Designing a minibinder against a Frischella nuclease-like protein

Our target is a micrococcal nuclease (thermonuclease)-like protein from Frischella, or possibly one domain of it. The site combines a helical face near the end of the chain with neighbouring loops.

Here is the target: MRKYNTRFWIVALLFVSFNLFAEYPATVIRVIDGDTVVVITEQKKKTRIRLIDIDAPELGQPFAKKSRQHLSSLIANKKVIIQESGKDTYNRKLATIFYCEDNINELMVKEGYAWAYRYNNIASNPKMVKFERQAKQKKLGLWQDKKPIEPWKYRQIQKNLHNFIK

And here is our starting binder, 79 residues long: EKYIVSVTLPDGTTHEFDVSDDYKDYEPAMVVVYNFKKKEFVKVSGDDENAEDMIAHLALNKDGNQVLIFLFFKKKKEQ

Predicted starting complex, target first:
């Protein structure tokens, strides 16, 4: 008596979907702070860009001027590639900026001029946490201070300051 | 020309800040200090009427505790 071998062909549909990011050239015409710039597109549209996944010192915060100046030294008045990744809750365009194939968002963290972005103590990009740790170990930029103030903590203190002086 | 703002904390220590690059057309309006250990604000000088801009500096107080010194500025009056 021969056994019947029933072969089930499982057709694995490899559905490779890739999302094409909206990438476009633009010129950086203003650096507002260490994670916010204004660009002008080839269509002459002025657009405010928030560098995704990083958190730079706020205007008025300690080290804010040095963070802004560093981003300016990298990309001010330069033609860059903008890779948009959506909008934040304030309707700001979130993006990664590339200059000469360098990821500028990553450089800001690697060189110690911004933190990895966190919401409720959870990083939006684990690679940024790794770069931040490496910059801290090397005492680069803001990490020359033993205990620099995180931007999210500064924002909370500044909110409480408003209530104190009202 | 240099523009140095000097702040004396309640503990008697003095901290100087060079604000020449950004505040030449401004005058000090108010100083508030935040103590991270006590989690308290203290107004050291001035009032906040017409304050237009603010910067913050980290410093150590007499006890070696970290403080955040808020310097408030207002534009100088035009003639």
């Amino acid at each position: 008596m021969r056994k019947y071998n029933t072969r089930f062909w499982i057709v694995a549909l490899l559905f490779v979907s890739f999302n094409l990011f909206a990438e476009y050239p633009a010129t950086v015409i203003r650096v507002i702070d260490g994670d916010t710039v204004v660009v002008i597109t080839e269509q002459k549209k002025k657009t405010r860009i928030r560098l995704i996944d990083i958190d730079a010192p706020e205007l008025g915060q300690p080290f804010a001027k040095k963070s802004r100046q560093h981003l300016s030294s990298l990309i001010a008045n330069k033609k860059v590639i903008i890779q948009e990744s959506g909008k934040d809750t304030y309707n700001r365009k979130l993006a990664t900026i590339f200059y000469c194939e360098d990821n500028i968002n990553e450089l800001m963290v690697k060189e110690g001029y911004a933190w990895a972005y966190r919401y409720n103590n959870i990083a939006s990009n684990p690679k940024m946490v790794k770069f931040e740790r490496q910059a801290k170990q090397k005492k680069l930029g803001l990490w020359q201070d033993k205990k620099p103030i995180e931007p999210w903590k500064y924002r909370q203190i500044q909110k409480n300051l408003h209530n104190f002086i009202k | 020309e240099k523009y140095i703002v000097s702040v004396t904390l309640p503990d008697g220590t003095t901290h100087e800040f060079d604000v020449s690059d950004d505040y030449k057309d401004y005058e000090p309006a108010m100083v508030v200090v935040y103590n991270f250990k006590k989690k308290e604000f203290v107004k050291v000088s001035g009032d906040d009427e017409n304050a237009e801009d603010m910067i913050a500096h980290l410093a150590l107080n007499k006890d070696g505790n970290q403080v955040l010194i808020f310097l408030f500025f207002k534009k100088k009056k035009e003639q």

At the outset, the binder's strands lie against target residues Tyr154, Ile157, Leu161, Phe164 and Ile165 and the loop carrying Gly60 and Pro62. Every structure and change in binding you will meet is computed from modelled interfaces, not measured. Replacements are always in the binder, and their contact partners are in the target. Each variant is made from the best design so far, the incumbent, and compared with it.

1. We begin with serine in place of Ala56 and phenylalanine in place of His57. Ala56 rests against target Pro62 and Tyr154 and shares a backbone hydrogen bond with Gly60, while His57 grazes Pro62. Here is the call for this pair: predicted binding is up. Ser56 keeps the backbone bond and adds hydrogen bonds to the Gly60 backbone and Tyr154, while Phe57 still only grazes Pro62. The small hydroxyl plausibly explains the gain, though the replacements arrive together. Both carry forward.

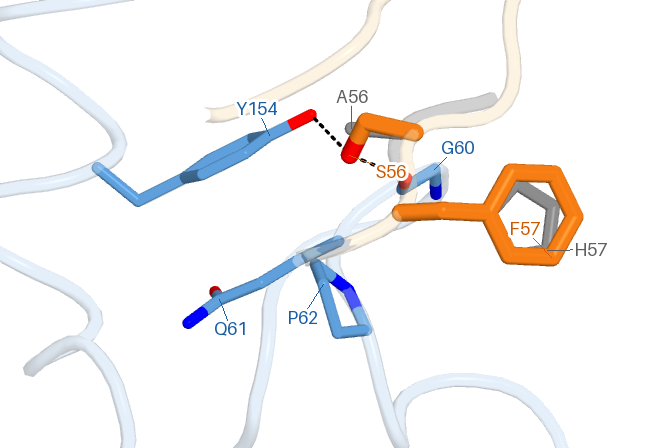
Serine replaces Ala56 and phenylalanine replaces His57 near target Gly60, Pro62 and Tyr154, with old side chains gray, new ones orange and target residues blue. Throughout, dashed lines are the polar contacts of just the one model drawn; the text counts only contacts that most of the models share.

2. Now take threonine in place of Ile4, which has no lasting target contact, and alanine in place of Met54, which brushes Gly60, Tyr154 and Gln158. Introducing these is predicted to leave binding intact. Thr4 makes no steady contact, and Ala54 brushes only Gly60, suggesting that methionine's light contacts contribute little. The incumbent stays.

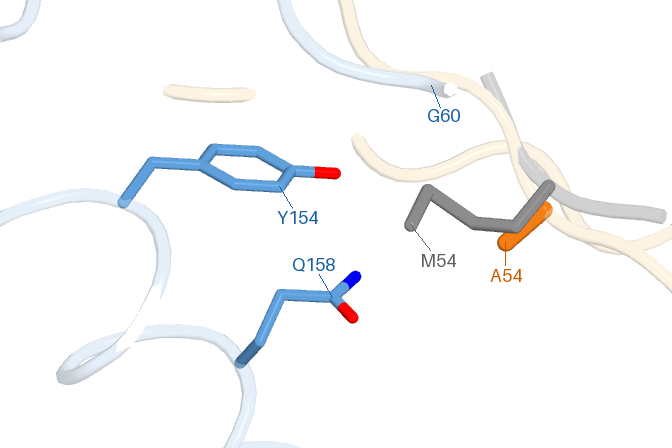
Alanine replaces Met54 near target Gly60, Tyr154 and Gln158.

3. This variant has phenylalanine in place of Leu68 and tyrosine in place of Phe72. Leu68 sits against Pro62, Ile149 and Tyr154, and Phe72 against Leu161 and Ile165. Introduced into this binder, the pair is a predicted setback for binding. Phe68 additionally reaches Ile157, but Tyr72 loses Leu161. The larger ring may fit awkwardly, or the hydroxyl may suit a hydrophobic patch poorly. We keep neither.

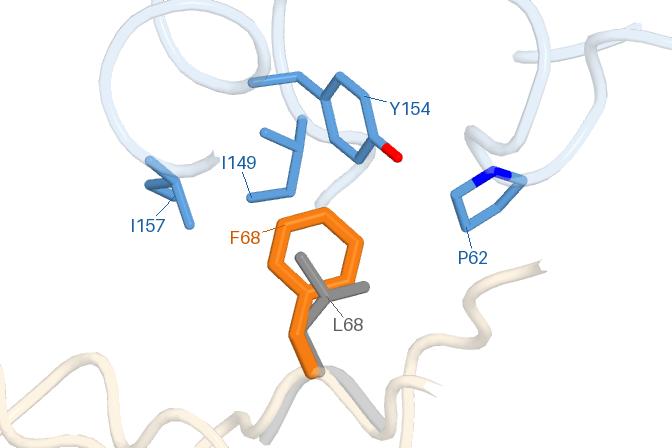
Phenylalanine replaces Leu68 among target Pro62, Ile149, Tyr154 and Ile157.

4. Consider serine in place of Asp22, tyrosine in place of Val32 and glycine in place of Phe57. Asp22 forms a salt bridge with target Lys65, Val32 meets Leu161 and Phe164, and Phe57 skims Pro62. Relative to the incumbent, this variant is expected to bind far worse, and we drop it. It cannot be placed reliably on the target, so we can only suspect the lost charge, crowding at position 32, or a strand loosened by glycine.

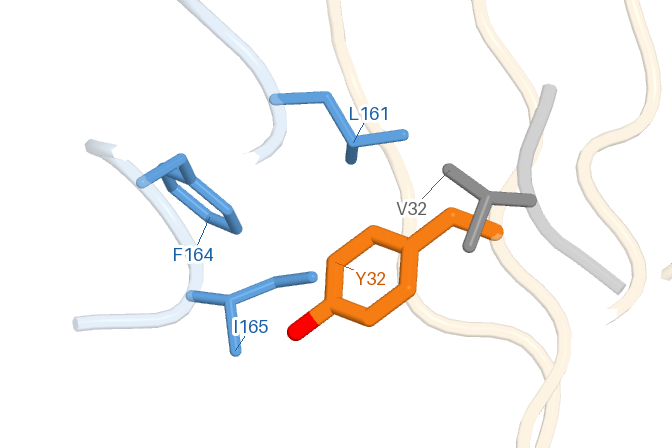
Tyrosine replaces Val32 near target Leu161, Phe164 and Ile165.

5. Next come histidine in place of Phe41 and methionine in place of Asp48. Phe41 covers Ile157, Asn160, Leu161 and Phe164, while Asp48 just reaches Ile165. Here is the call: predicted binding is flat. His41 gives up packing against Ile157 but hydrogen-bonds to the backbones of Ile157 and Leu161, and Met48 settles against Ile165. Gains and losses may cancel, and the incumbent stands.

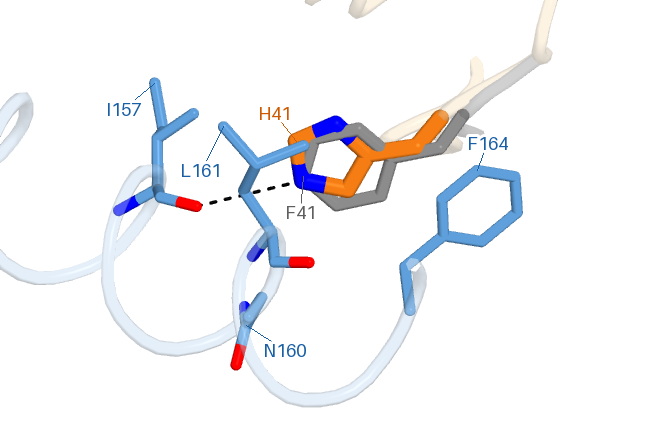
Histidine replaces Phe41 beside target Ile157, Asn160, Leu161 and Phe164.

6. Here we have arginine in place of Lys43, serine in place of Asp53 and threonine in place of Ile55. Lys43 leans on Phe164, Asp53 has no steady partner, and Ile55 grazes Gly60. Introducing these is predicted to raise binding to the target. Arg43 still leans on Phe164, Ser53 has no partner, and Thr55 grazes Gly60, so the contacts do not explain the gain. Arginine's flat, charged group may suit an aromatic ring, but its effect is not isolated. All three join the incumbent.

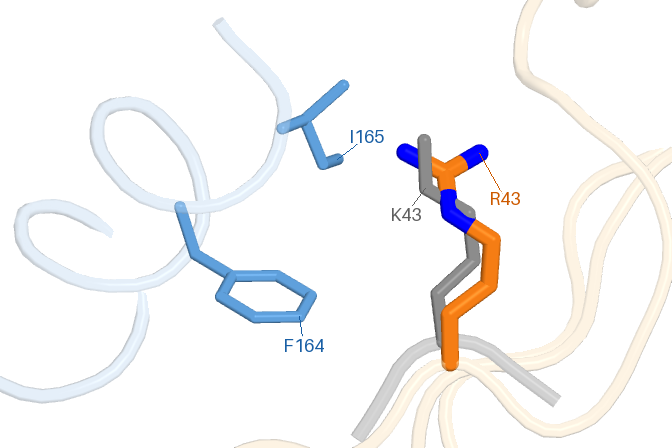
Arginine replaces Lys43 near target Phe164 and Ile165.

7. Now try glutamate in place of Arg43, alanine in place of Ser56 and valine in place of Phe57. In this incumbent, Arg43 lies against Phe164, Ser56 hydrogen-bonds to Gly60, and Phe57 brushes Pro62. In this binder, the combination is a large predicted setback, and it is discarded. No dependable bound arrangement emerges. Removing serine's hydroxyl or reversing the charge beside Phe164 could each contribute.

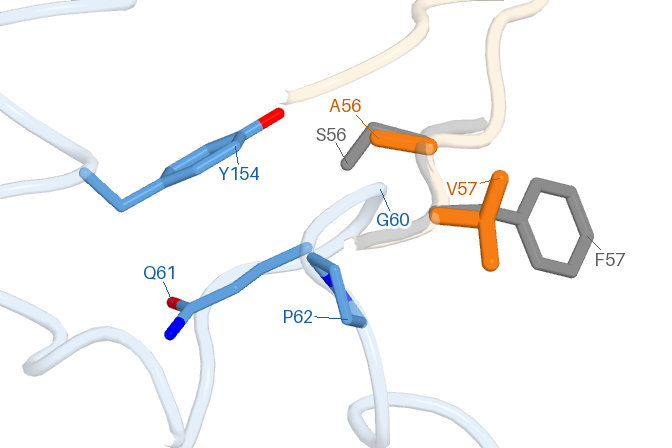
Alanine replaces Ser56 and valine replaces Phe57 near target Gly60, Pro62 and Tyr154, with the variant laid onto the earlier design's pose.

8. We turn to leucine in place of Phe72, which contacts Leu161 and Ile165, and asparagine in place of Glu78, which has no stable contact. Relative to the incumbent, this variant is expected to bind about the same. Leu72 only brushes Ile165, Asn78 stays unengaged, and the binder's Met54 now rests against Gln158. The ring at position 72 seems dispensable, though that new contact may compensate. Nothing carries forward.

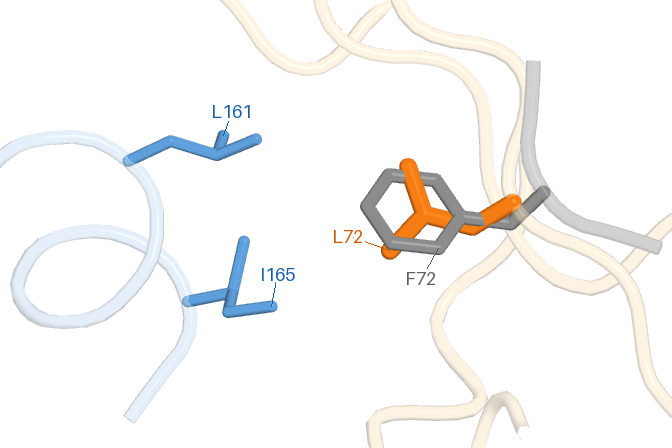
Leucine replaces Phe72 near target Leu161 and Ile165.

9. Take isoleucine in place of Val32, alanine in place of Met54 and valine in place of Ser56. Val32 meets Leu161 and Phe164, Met54 skims Gly60, Tyr154 and Gln158, and Ser56 hydrogen-bonds to Gly60. Here is the call: predicted binding is sharply down. Ile32 adds Ile165, Ala54 loses contact, and Val56 presses on Tyr154 without the Gly60 bonds. Elsewhere, the binder's Asp21 and Asp22 lose their salt bridges to Lys65, and Arg43 leaves Phe164. Since Ala54 is tolerated in variant 2, suspicion falls on Val56, although Ile32 is not cleared. The incumbent stays.

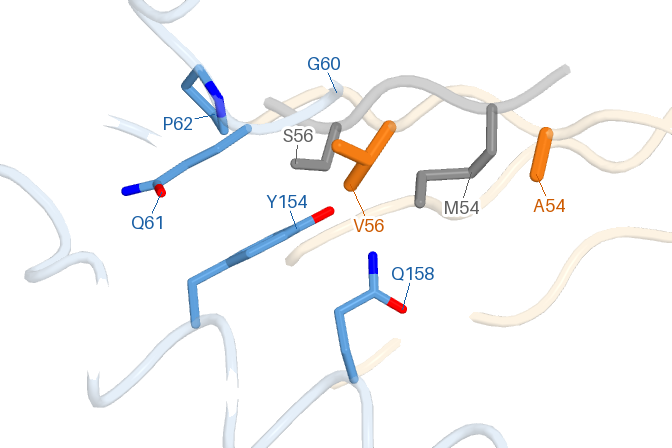
Valine replaces Ser56 and alanine replaces Met54 near target Gly60, Pro62, Tyr154 and Gln158.

10. This variant puts valine in place of Thr14, which has no regular partner, and leucine in place of Met54, which lightly touches Gly60, Tyr154 and Gln158. Introducing them is expected to leave binding intact. The contacts are unchanged, again suggesting that little depends on methionine here. We keep the incumbent.

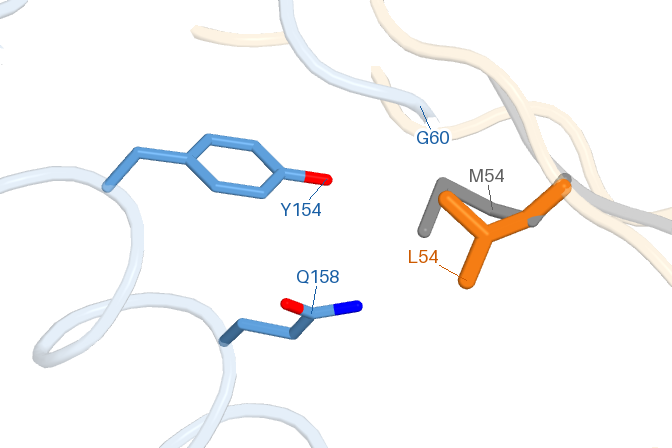
Leucine replaces Met54 beside target Gly60, Tyr154 and Gln158.

11. Next are phenylalanine in place of Met54 and tyrosine in place of both Phe57 and Phe70. Met54 grazes Gly60, Tyr154 and Gln158, Phe57 grazes Pro62, and Phe70 nestles against Tyr154, Ile157 and Leu161. Introduced into this binder, these are a neutral change for predicted binding. Phe54 lies more fully against Gly60 and Gln158, the tyrosines preserve the old contacts, and the binder's Ser56 gains a hydrogen bond to Tyr154. Retaining a ring probably preserves the fit at position 70, but the added contacts bring no evident benefit. None is adopted.

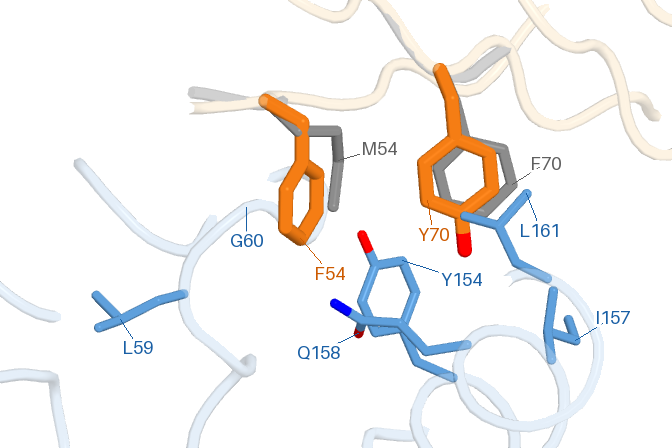
Tyrosine replaces Phe70 and phenylalanine replaces Met54 near target Gly60, Tyr154, Ile157, Gln158 and Leu161.

12. Consider alanine in place of Asp48, tyrosine in place of Phe57 and phenylalanine in place of Leu68. Asp48 brushes Ile165, Phe57 brushes Pro62, and Leu68 fits against Pro62, Tyr154 and Ile157. Relative to the incumbent, this variant is predicted to bind worse, so we set it aside. The light contacts persist, and Phe68 adds Ile149. Tyr57 is tolerated in variant 11, while Phe68 also features in variant 3's setback, so excess bulk at position 68 is the likeliest explanation.

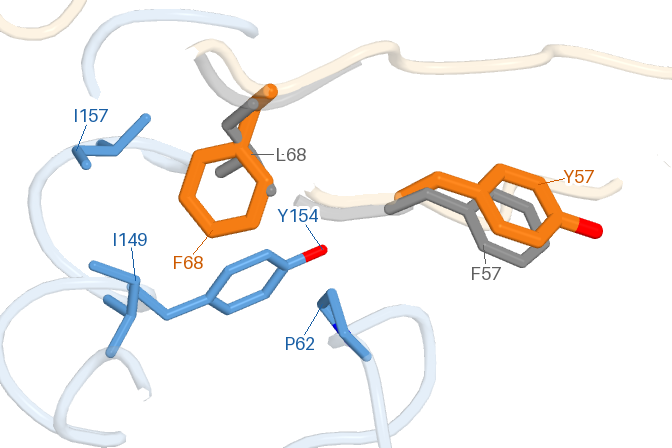
Phenylalanine replaces Leu68 and tyrosine replaces Phe57 near target Pro62, Ile149, Tyr154 and Ile157.

13. Now we have isoleucine in place of Tyr34, which rests on Ile157, and histidine in place of Arg43, which rests on Phe164. Here is the call: computed binding is far down, and the incumbent holds. There is no trustworthy complex to inspect. Both replacements have shorter reach and may fail to cover the target helix, but we cannot apportion the loss.

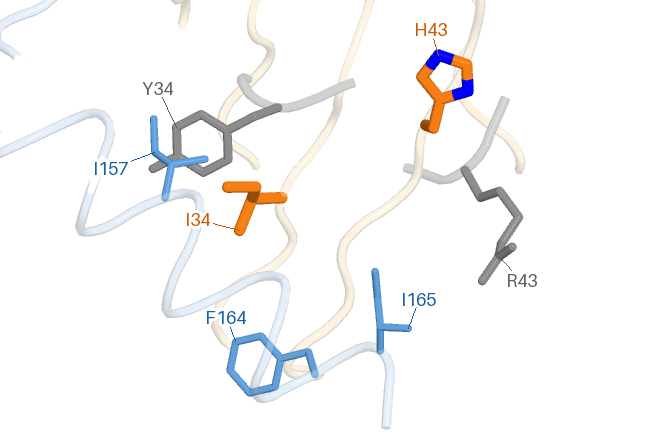
Histidine replaces Arg43 and isoleucine replaces Tyr34 near target Ile157, Phe164 and Ile165.

14. Take asparagine in place of Met54, methionine in place of Leu68 and valine in place of Phe70. Met54 skims Gly60, Tyr154 and Gln158; Leu68 and Phe70 share Tyr154 and Ile157, and also meet Pro62 and Leu161 respectively. Introducing these is predicted to lower binding greatly, and we retain none. The binder's placement becomes uncertain. Valine could leave a hollow where the ring sat, although the other replacements may matter too.

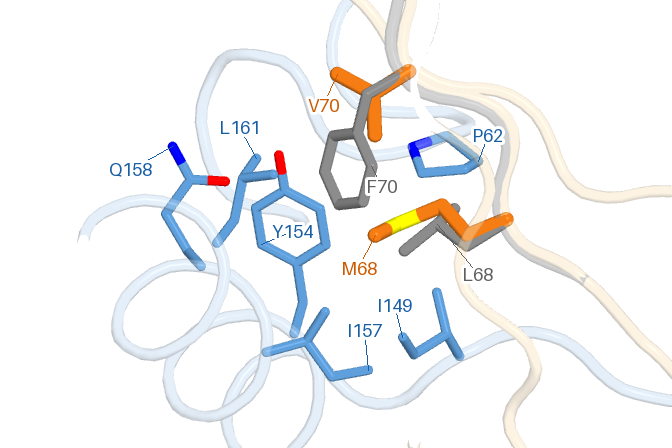
Methionine replaces Leu68 and valine replaces Phe70 near target Pro62, Tyr154, Ile157 and Leu161, with the variant overlaid on the earlier design's pose.

15. Here are isoleucine in place of Tyr34, methionine in place of Arg43 and glutamine in place of Leu68. Tyr34 touches Ile157, Arg43 touches Phe164, and Leu68 touches Pro62, Tyr154 and Ile157. Together they are a major setback for modelled binding, and the incumbent remains. Without a reliable placement, we cannot read new contacts. Ile34 recurs from variant 13, making it a suspect, and polar glutamine may be costly to bury among hydrophobic neighbours.

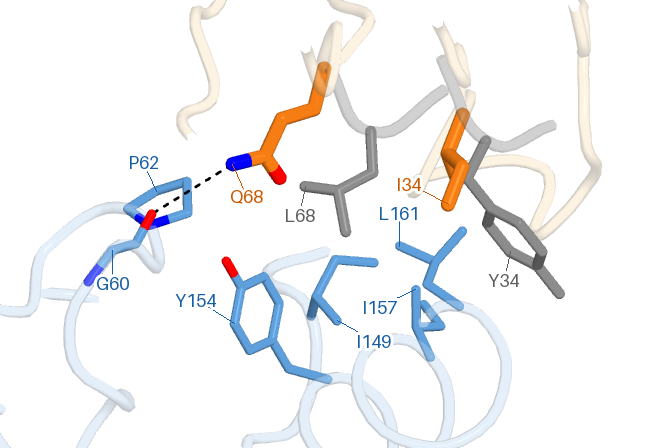
Glutamine replaces Leu68 and isoleucine replaces Tyr34 near target Pro62, Tyr154 and Ile157.

16. We turn to leucine in place of Lys24 and glycine in place of Ser45, neither of which touches the target consistently. Relative to the incumbent, this variant is predicted to bind much the same. The new residues also lack steady contacts, which probably explains the result, although the binder's Arg43 loses its packing against Phe164. The incumbent stays.

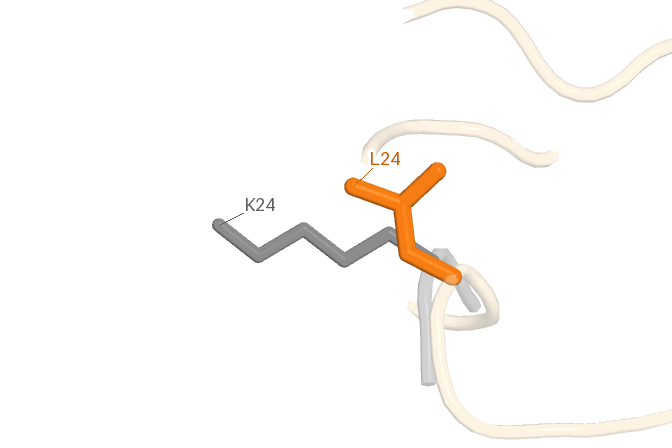
Leucine replaces Lys24, with no target residue close enough to be drawn.

The best design is therefore variant 6, which carries Arg43, Ser53, Thr55, Ser56 and Phe57. It is predicted to bind better than the start, with a confidently modelled interface.

Here is its sequence: EKYIVSVTLPDGTTHEFDVSDDYKDYEPAMVVVYNFKKKEFVRVSGDDENAESMTSFLALNKDGNQVLIFLFFKKKKEQ

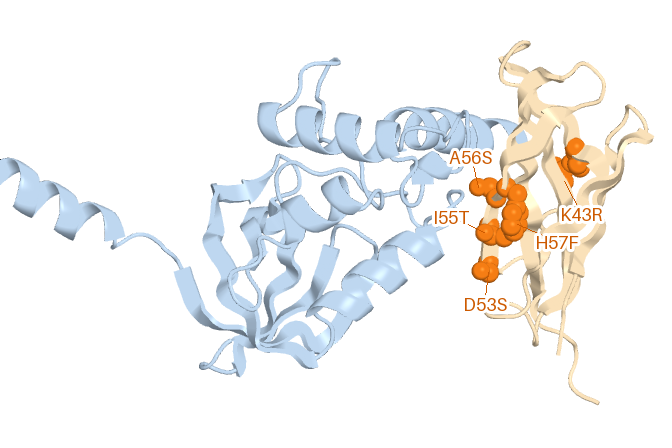
The whole final complex shows the target in pale blue, the binder in pale orange, and side chains that differ from the start as orange spheres.

So what does this target want? The predictions favor a hydrophobic sheet against its helix, with the binder's Leu68 and Phe70 over Tyr154 and Ile157, flanked by binder residues Val32, Tyr34, Phe36 and Phe41. They favor leucine over phenylalanine at position 68, and aromatic rings at 34 and 70. Around that patch, the favored binder has a small hydrogen-bonding serine at 56 facing target Gly60, arginine at 43 beside target Phe164, acidic residues at 21 and 22 for target Lys65, and glutamine at 66 for the backbone of target Lys147.

Binder position 54 appears to accept small or large hydrophobic side chains, and 72 tolerates leucine. The predictions argue against losing the hydroxyl at 56, shrinking 34 or 70, enlarging 32, or making 68 bulky or polar, though each warning comes from combined replacements. Extra contacts alone do not reliably improve predicted binding.